How does a binder hold on to a helical surface where greasy side chains lie among charged and polar ones? At this site, valines and leucines offer hydrophobic contact, but their neighbours include arginines, glutamines and an aspartate, which are costly to strip of water unless they receive new partners. The target is a nucleic acid-binding protein from Actinomycetes, possibly a single domain of it, and the binder is a 119-residue nanobody.

Target sequence: MTRFVIGADVAFRLAAERSAVDAGHQLVAPTLLRSQLLTQLYQAVRRGELTKKEADGRLDYVRSLRIRLLGDRVLQAVAWRIADQLGWPDTYDAEYVALTQLQADAFVTLDTALADAVRDLVTVAPYDALS

Starting nanobody: QVKLQESGGGLVQPGESLTLSCAVSVRISSILIAGWYRQAPGKQREMVASIFKDSTPWYLDSVKGRFTVSRDNTKNTVKLQMNSLKPEDTAIYYCNALRAEDGDAYDYWGQGTQVTVSS

The predicted pose of the binder on its target:
Amino acid sequence: MTRFVIGADVAFRLAAERSAVDAGHQLVAPTLLRSQLLTQLYQAVRRGELTKKEADGRLDYVRSLRIRLLGDRVLQAVAWRIADQLGWPDTYDAEYVALTQLQADAFVTLDTALADAVRDLVTVAPYDALS
Amino acid sequence: QVKLQESGGGLVQPGESLTLSCAVSVRISSILIAGWYRQAPGKQREMVASIFKDSTPWYLDSVKGRFTVSRDNTKNTVKLQMNSLKPEDTAIYYCNALRAEDGDAYDYWGQGTQVTVSS
Repeated sequence: MTRFVIGADVAFRLAAERSAVDAGHQLVAPTLLRSQLLTQLYQAVRRGELTKKEADGRLDYVRSLRIRLLGDRVLQAVAWRIADQLGWPDTYDAEYVALTQLQADAFVTLDTALADAVRDLVTVAPYDALS
Repeated sequence: QVKLQESGGGLVQPGESLTLSCAVSVRISSILIAGWYRQAPGKQREMVASIFKDSTPWYLDSVKGRFTVSRDNTKNTVKLQMNSLKPEDTAIYYCNALRAEDGDAYDYWGQGTQVTVSS
């Protein structure tokens, strides 16, 4: 059983492709994922890239992935430390990295700059590790 | 409740080494992040090195390669090996621990130990 933290970009891609995740894997994310995904889908509809109906279908698909969402005070404290260590202007990415340290085996992100920045703190896995 | 006691500070010449030790009053396996901060006169306290419970370290760029942080679960200590010391490393060094307790997280601090590298 492998536990993966996935970024909002990964959730967006899984929904767009309707990609399956191996049944032997568990997906975890900060509760922040819901807000980030909602905003990204809203913006895609505003730009004319999706209809509202298509966005609703993508939200339904992400719900079907049964991602475990976490957002407790311990996550917040560890995220603060990571953002401070790396000199980041906010804690958003740090929540994903902190959750990987606390609850998962690897972090999956499509953001190569983020992956490079955190490679010394957590194991980073490629997108195709999810299948 | 958690008590941290630093030792190993002192006066040294440039290029010499010191080992700081921090005795922790609770099982160190209960500490999520332990580490070392320093504060020089007239400057803000800065994080120097930290170590997560899985032993993953982090280092400030200016000390990377010279300093090594470690934790010893048997002796219940956190150590900072400081090699190739420079006058710029002169500061009070503080041990810090972040511990998860009953769904919350708490920071604990030692009293500090002086490290002086002669100029």

Residues are numbered sequentially along each chain, not by an antibody scheme. All structures and binding effects here come from computation rather than measurement.

At the start, the nanobody's CDR3 meets two target arginines: D104 forms a salt bridge with R73, while D107 forms one with R81. That same arginine takes a hydrogen bond from binder N96 and rests against I33 and L98. Binder M47, S50 and W58 surround target Q85, and in CDR2, F52 lies against target Q101, with T56 and W58 against L121. Every edit is made in the nanobody, and each variant is compared with the current lead, initially this starting design.

Variant 1, F52H, is predicted to destabilize the complex. The phenylalanine lies against target Q101, and histidine offers a smaller, more polar ring in its place. The variant has no reliable modelled pose, so its contacts cannot explain the loss, and the starting design stays.

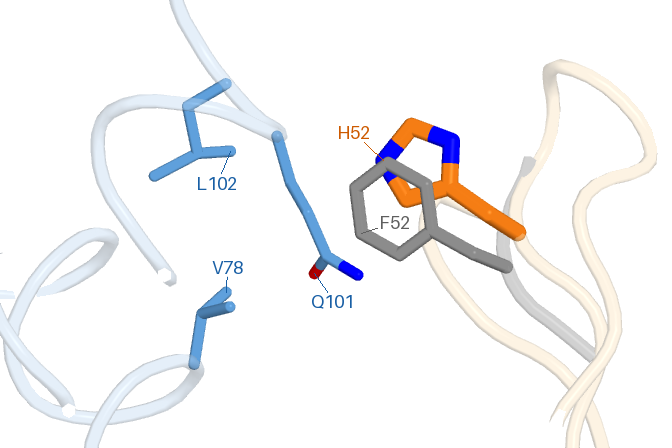
F52H near target V78, Q101 and L102, with the old side chain gray, the new one orange and target residues blue. In every panel, a dashed line is a polar contact in that particular model; the text counts only contacts that most of the models share.

Variant 2, D54E+A100V, leaves computed binding about level. Neither acid at CDR2 position 54 holds a steady contact. In CDR3, valine sits against target V74, which alanine only grazes. Binder L32, I33 and F52 also gain hydrophobic contacts, but the S50 hydrogen bond to Q85 and the T56 contact with L121 disappear. These changes may cancel, and neither edit is kept.

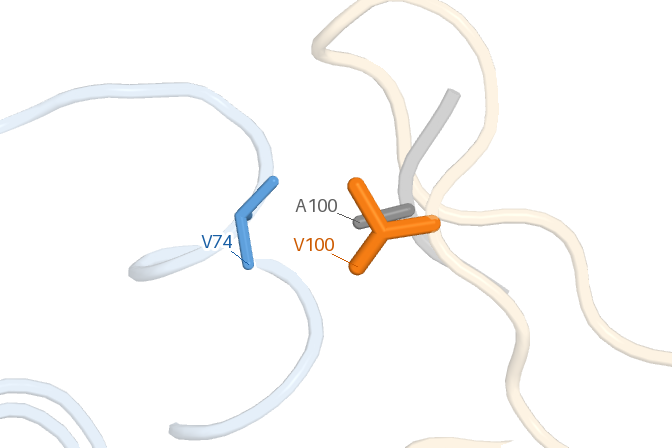
A100V beside target V74.

With variant 3, D54N+P57K, computed binding goes up sharply. Where aspartate has no steady partner, N54 rests on target Q101 and hydrogen-bonds to the backbone of L121. Asparagine keeps aspartate's shape but drops the charge and adds a hydrogen-bond donor, which plausibly suits this spot. K57, like the proline, only brushes D120 and L121. Elsewhere, binder T56 gains a hydrogen bond to Q101, L32 reaches V78 and F52 reaches Q85. The credit belongs to the pair, and this becomes the current lead.

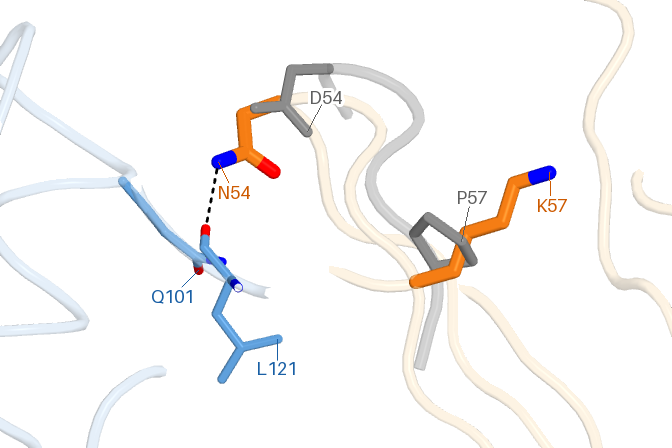
D54N+P57K with target Q101 and L121.

Variant 4, I33R+D104G, brings a large predicted loss, and no dependable pose emerges. In the current lead, I33 of CDR1 lies against target R81, and D104 pairs with R73. The edits put a positive charge beside one arginine and remove the counter-charge from the other. Either could be responsible, and both are dropped.

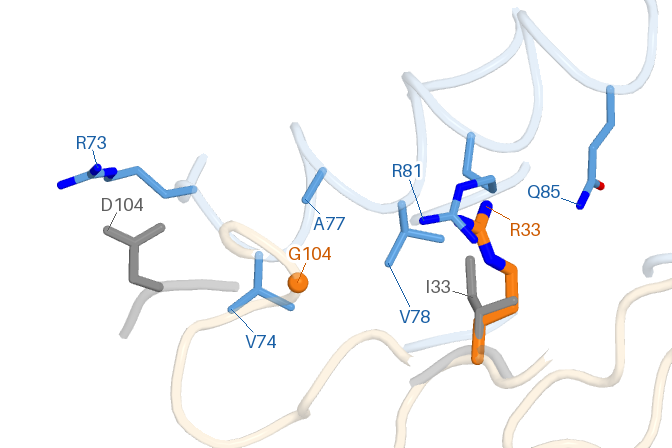
I33R+D104G laid onto the earlier design's pose, with target R73, V74, A77, V78, R81 and Q85.

For variant 5, F52L+G103R, computed binding falls steeply. F52 by now touches target I82, Q85, Q101 and L121, a space that leucine may fill less well than a flat ring. G103 of CDR3 skims R73 and V74, so an arginine there might be repelled. With no trustworthy pose these remain conjectures, and the current lead stands.

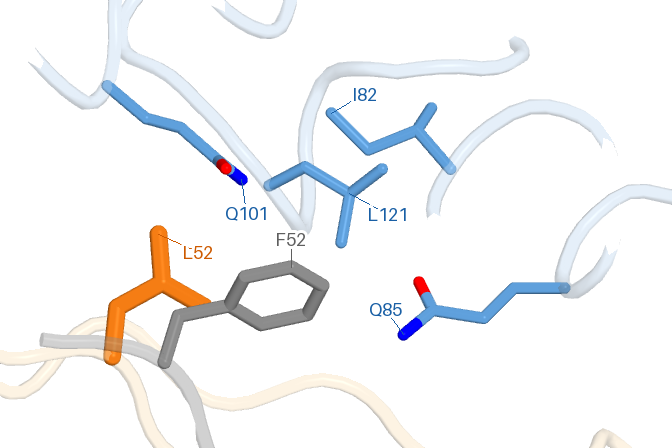
F52L among target I82, Q85, Q101 and L121.

Variant 6, D107S, makes no appreciable difference to predicted binding. The salt bridge to target R81 goes, and serine scarcely reaches the arginine. An exposed ion pair often earns little more than it costs in lost hydration, which may be the case here. D107 is retained.

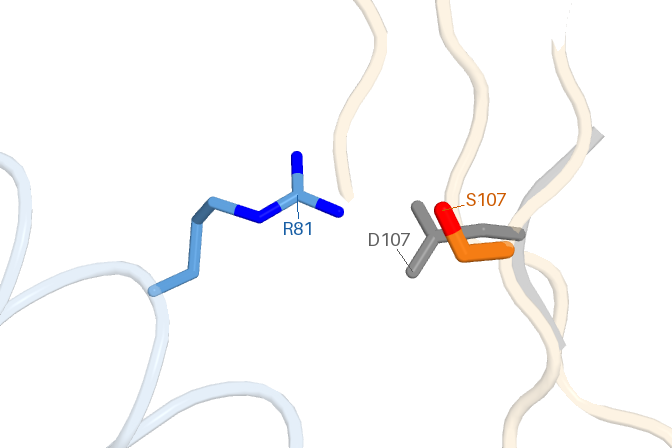
D107S beside target R81.

Variant 7, N54L, is predicted to be about neutral. Leucine keeps the contact with target Q101 but cannot hydrogen-bond to the L121 backbone. That bond therefore looks dispensable, at least when hydrophobic contact can stand in for it. Being uncharged may matter more at this position. The current lead keeps N54.

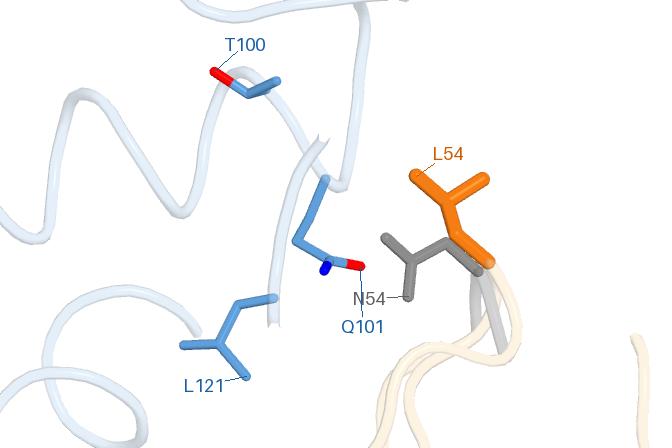
N54L with target T100, Q101 and L121.

Variant 8, I31L+T56G, is predicted to stabilize the complex. Neither residue at CDR1 position 31 has a steady target contact. Glycine gives up T56's hydrogen bonds to Q101 and the L121 backbone, along with most of its contact with D120 and L121. However, binder K57 now forms a backbone-to-backbone hydrogen bond with target D120, and A100 settles on V74, while F52 leaves Q85. Glycine may let the two backbones approach, although I31L could contribute indirectly. Both edits enter the current lead.

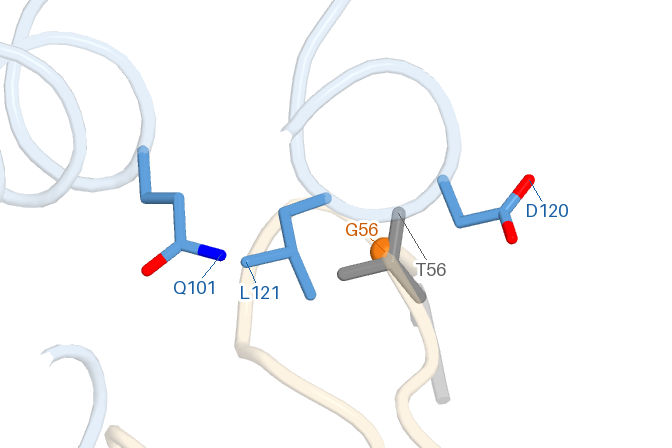
T56G with target Q101, D120 and L121.

Variant 9, S50P, sends computed binding far down. Serine at this CDR2 position hydrogen-bonds to target Q85, whereas proline hardly touches it. Binder W58 also loses its hydrogen bond to the Q85 backbone, and M47 leaves R81, though F52 regains Q85. Proline has neither a hydroxyl nor a backbone NH, so it probably both removes a bond and distorts the strand supporting these neighbours. S50 stays.

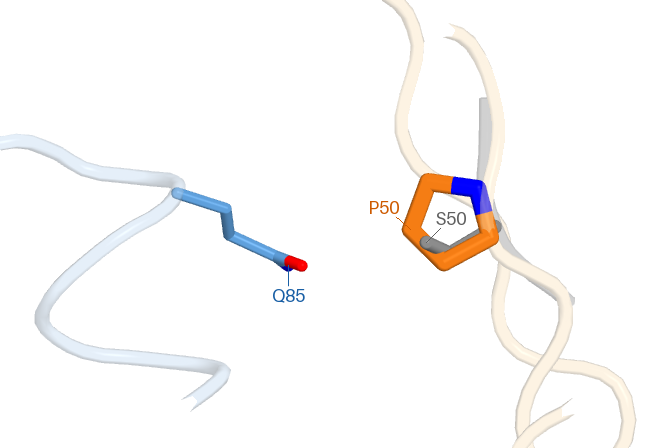
S50P beside target Q85.

Variant 10, N54E+G56T, gives a large predicted loss. Glutamate holds neither of N54's contacts, with target Q101 or the L121 backbone, while threonine returns to L121. Binder L32 moves off V74 and V78 toward L102, and I33 loses R81. New contacts from F52 to L102 and W58 to L121 evidently do not compensate. The edits partly undo two earlier changes, so their shares cannot be separated, and neither is kept.

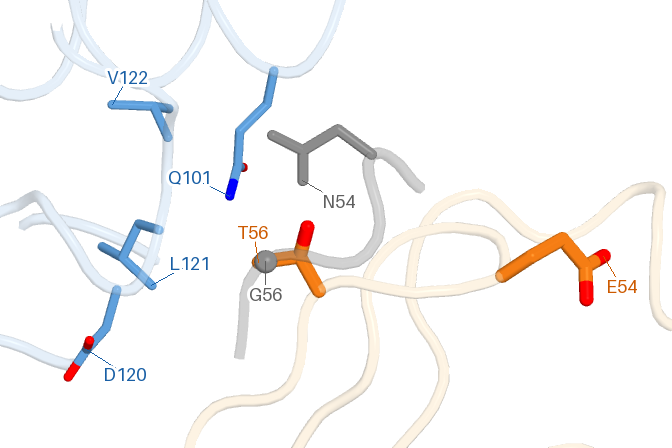
N54E+G56T with target Q101, D120, L121 and V122.

Variant 11, L32F+D104G, is predicted to destabilize the complex greatly. In CDR1, L32 sits on target V74 and V78; the larger phenylalanine keeps V74 but trades V78 for L102. G104 forfeits the salt bridge and close contact with R73, and binder A100 slips off V74. Both variants containing D104G fare poorly, which suggests that the aspartate matters, though it is never changed alone. The current lead is unchanged.

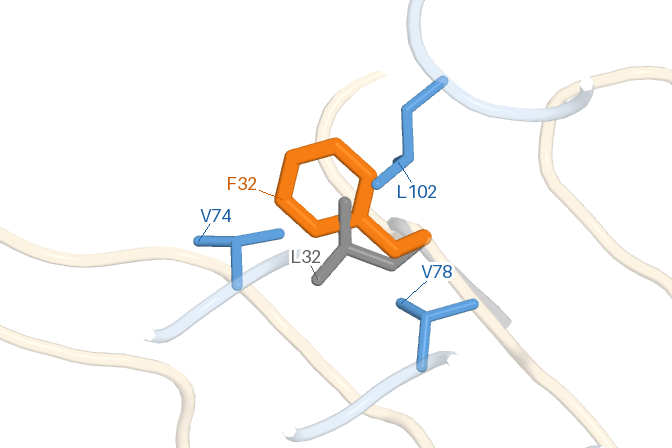
L32F with target V74, V78 and L102.

In variant 12, N54D+G103D, computed binding drops markedly. D54 still touches target Q101 but loses the hydrogen bond to the L121 backbone. D103 merely grazes R73, forming no salt bridge, and F52 picks up Q85. Since leucine does without the same hydrogen bond, the likelier costs are a negative charge against the target at 54, the loss of a flexible glycine at 103, or both. The pair is discarded.

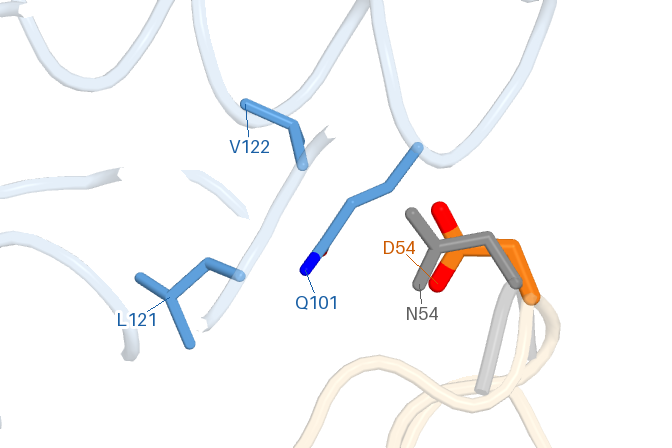
N54D with target Q101, L121 and V122.

Variant 13, F52H, yields a predicted gain. Histidine gives up phenylalanine's contact with target I82, but still lies against Q101 and L121 and adds hydrogen bonds to both Q85 and Q101. A ring with two nitrogens suits a place between two amides. The same edit is a predicted loss in the starting design, so the intervening changes, three of them in CDR2, presumably position the ring to use these partners. H52 joins the current lead.

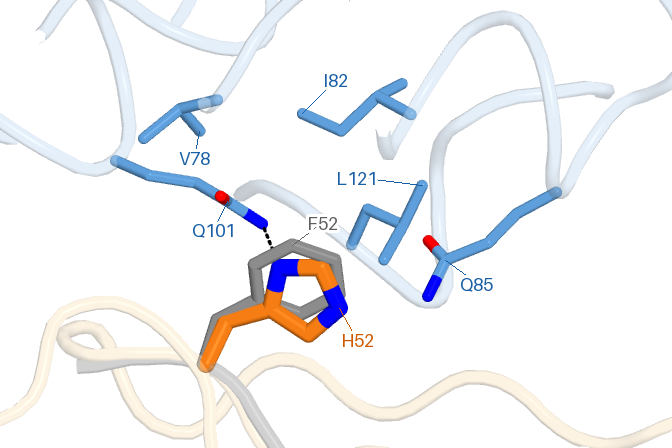
F52H among target V78, I82, Q85, Q101 and L121.

Variant 14, L32I+G56D, is a large predicted loss, with no credible pose to inspect. Isoleucine branches closer to the backbone and may not reproduce leucine's fit on target V74 and V78. Aspartate at 56 would bring bulk and like charge near target D120. Either explanation is possible, and neither edit is adopted.

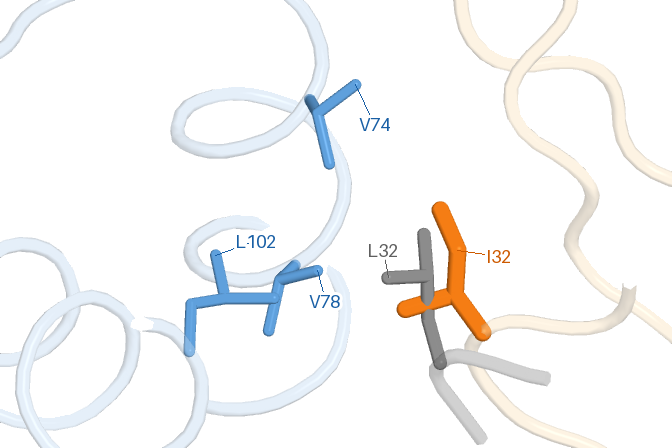
L32I with target V74, V78 and L102.

With variant 15, G56F+A105G, computed binding goes down heavily, and the pose is again uncertain. G56 lies beside target D120 and L121, where a phenyl ring could obstruct the backbone pairing. A105 only brushes A77, but glycine there might loosen CDR3. The current lead holds.

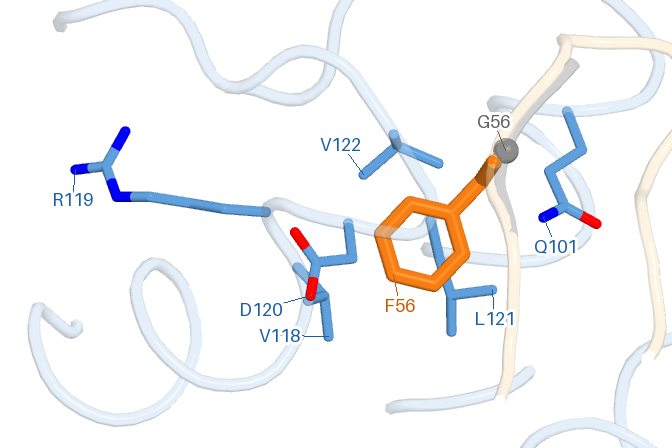
G56F laid onto the earlier design's pose, with target Q101, V118, R119, D120, L121 and V122.

The best design overall is variant 13, which carries I31L+F52H+D54N+T56G+P57K. Its predicted binding is far stronger than that of the starting design, and its interface is modelled with confidence.

Final nanobody: QVKLQESGGGLVQPGESLTLSCAVSVRISSLLIAGWYRQAPGKQREMVASIHKNSGKWYLDSVKGRFTVSRDNTKNTVKLQMNSLKPEDTAIYYCNALRAEDGDAYDYWGQGTQVTVSS

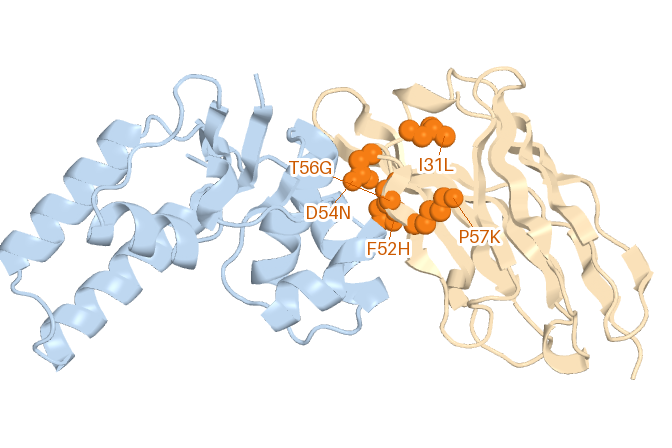
The whole final complex, with the target pale blue, the binder pale orange and the side chains that differ from the start as orange spheres.

The predictions favor a binder that answers the target's two glutamines with hydrogen bonds. Binder S50 serves Q85, supported by M47 and W58, and H52 bridges Q85 and Q101 once the surrounding loop suits it. Position 54 does best uncharged, as asparagine or leucine. Glycine at 56 accompanies the backbone pairing of K57 with target D120, which also forms a salt bridge with framework K64.

On the rest of the site, the predictions favor leucine at 32 over target V74 and V78, hydrophobic I33 against R81, and an acid at 104 facing R73, while the salt bridge from 107 appears optional. Proline at 50 is the clearest thing to avoid. Acids at 54, larger residues at 56, charges at 103, arginine at 33 and glycine at 104 also look unfavorable, though that evidence comes only from paired edits.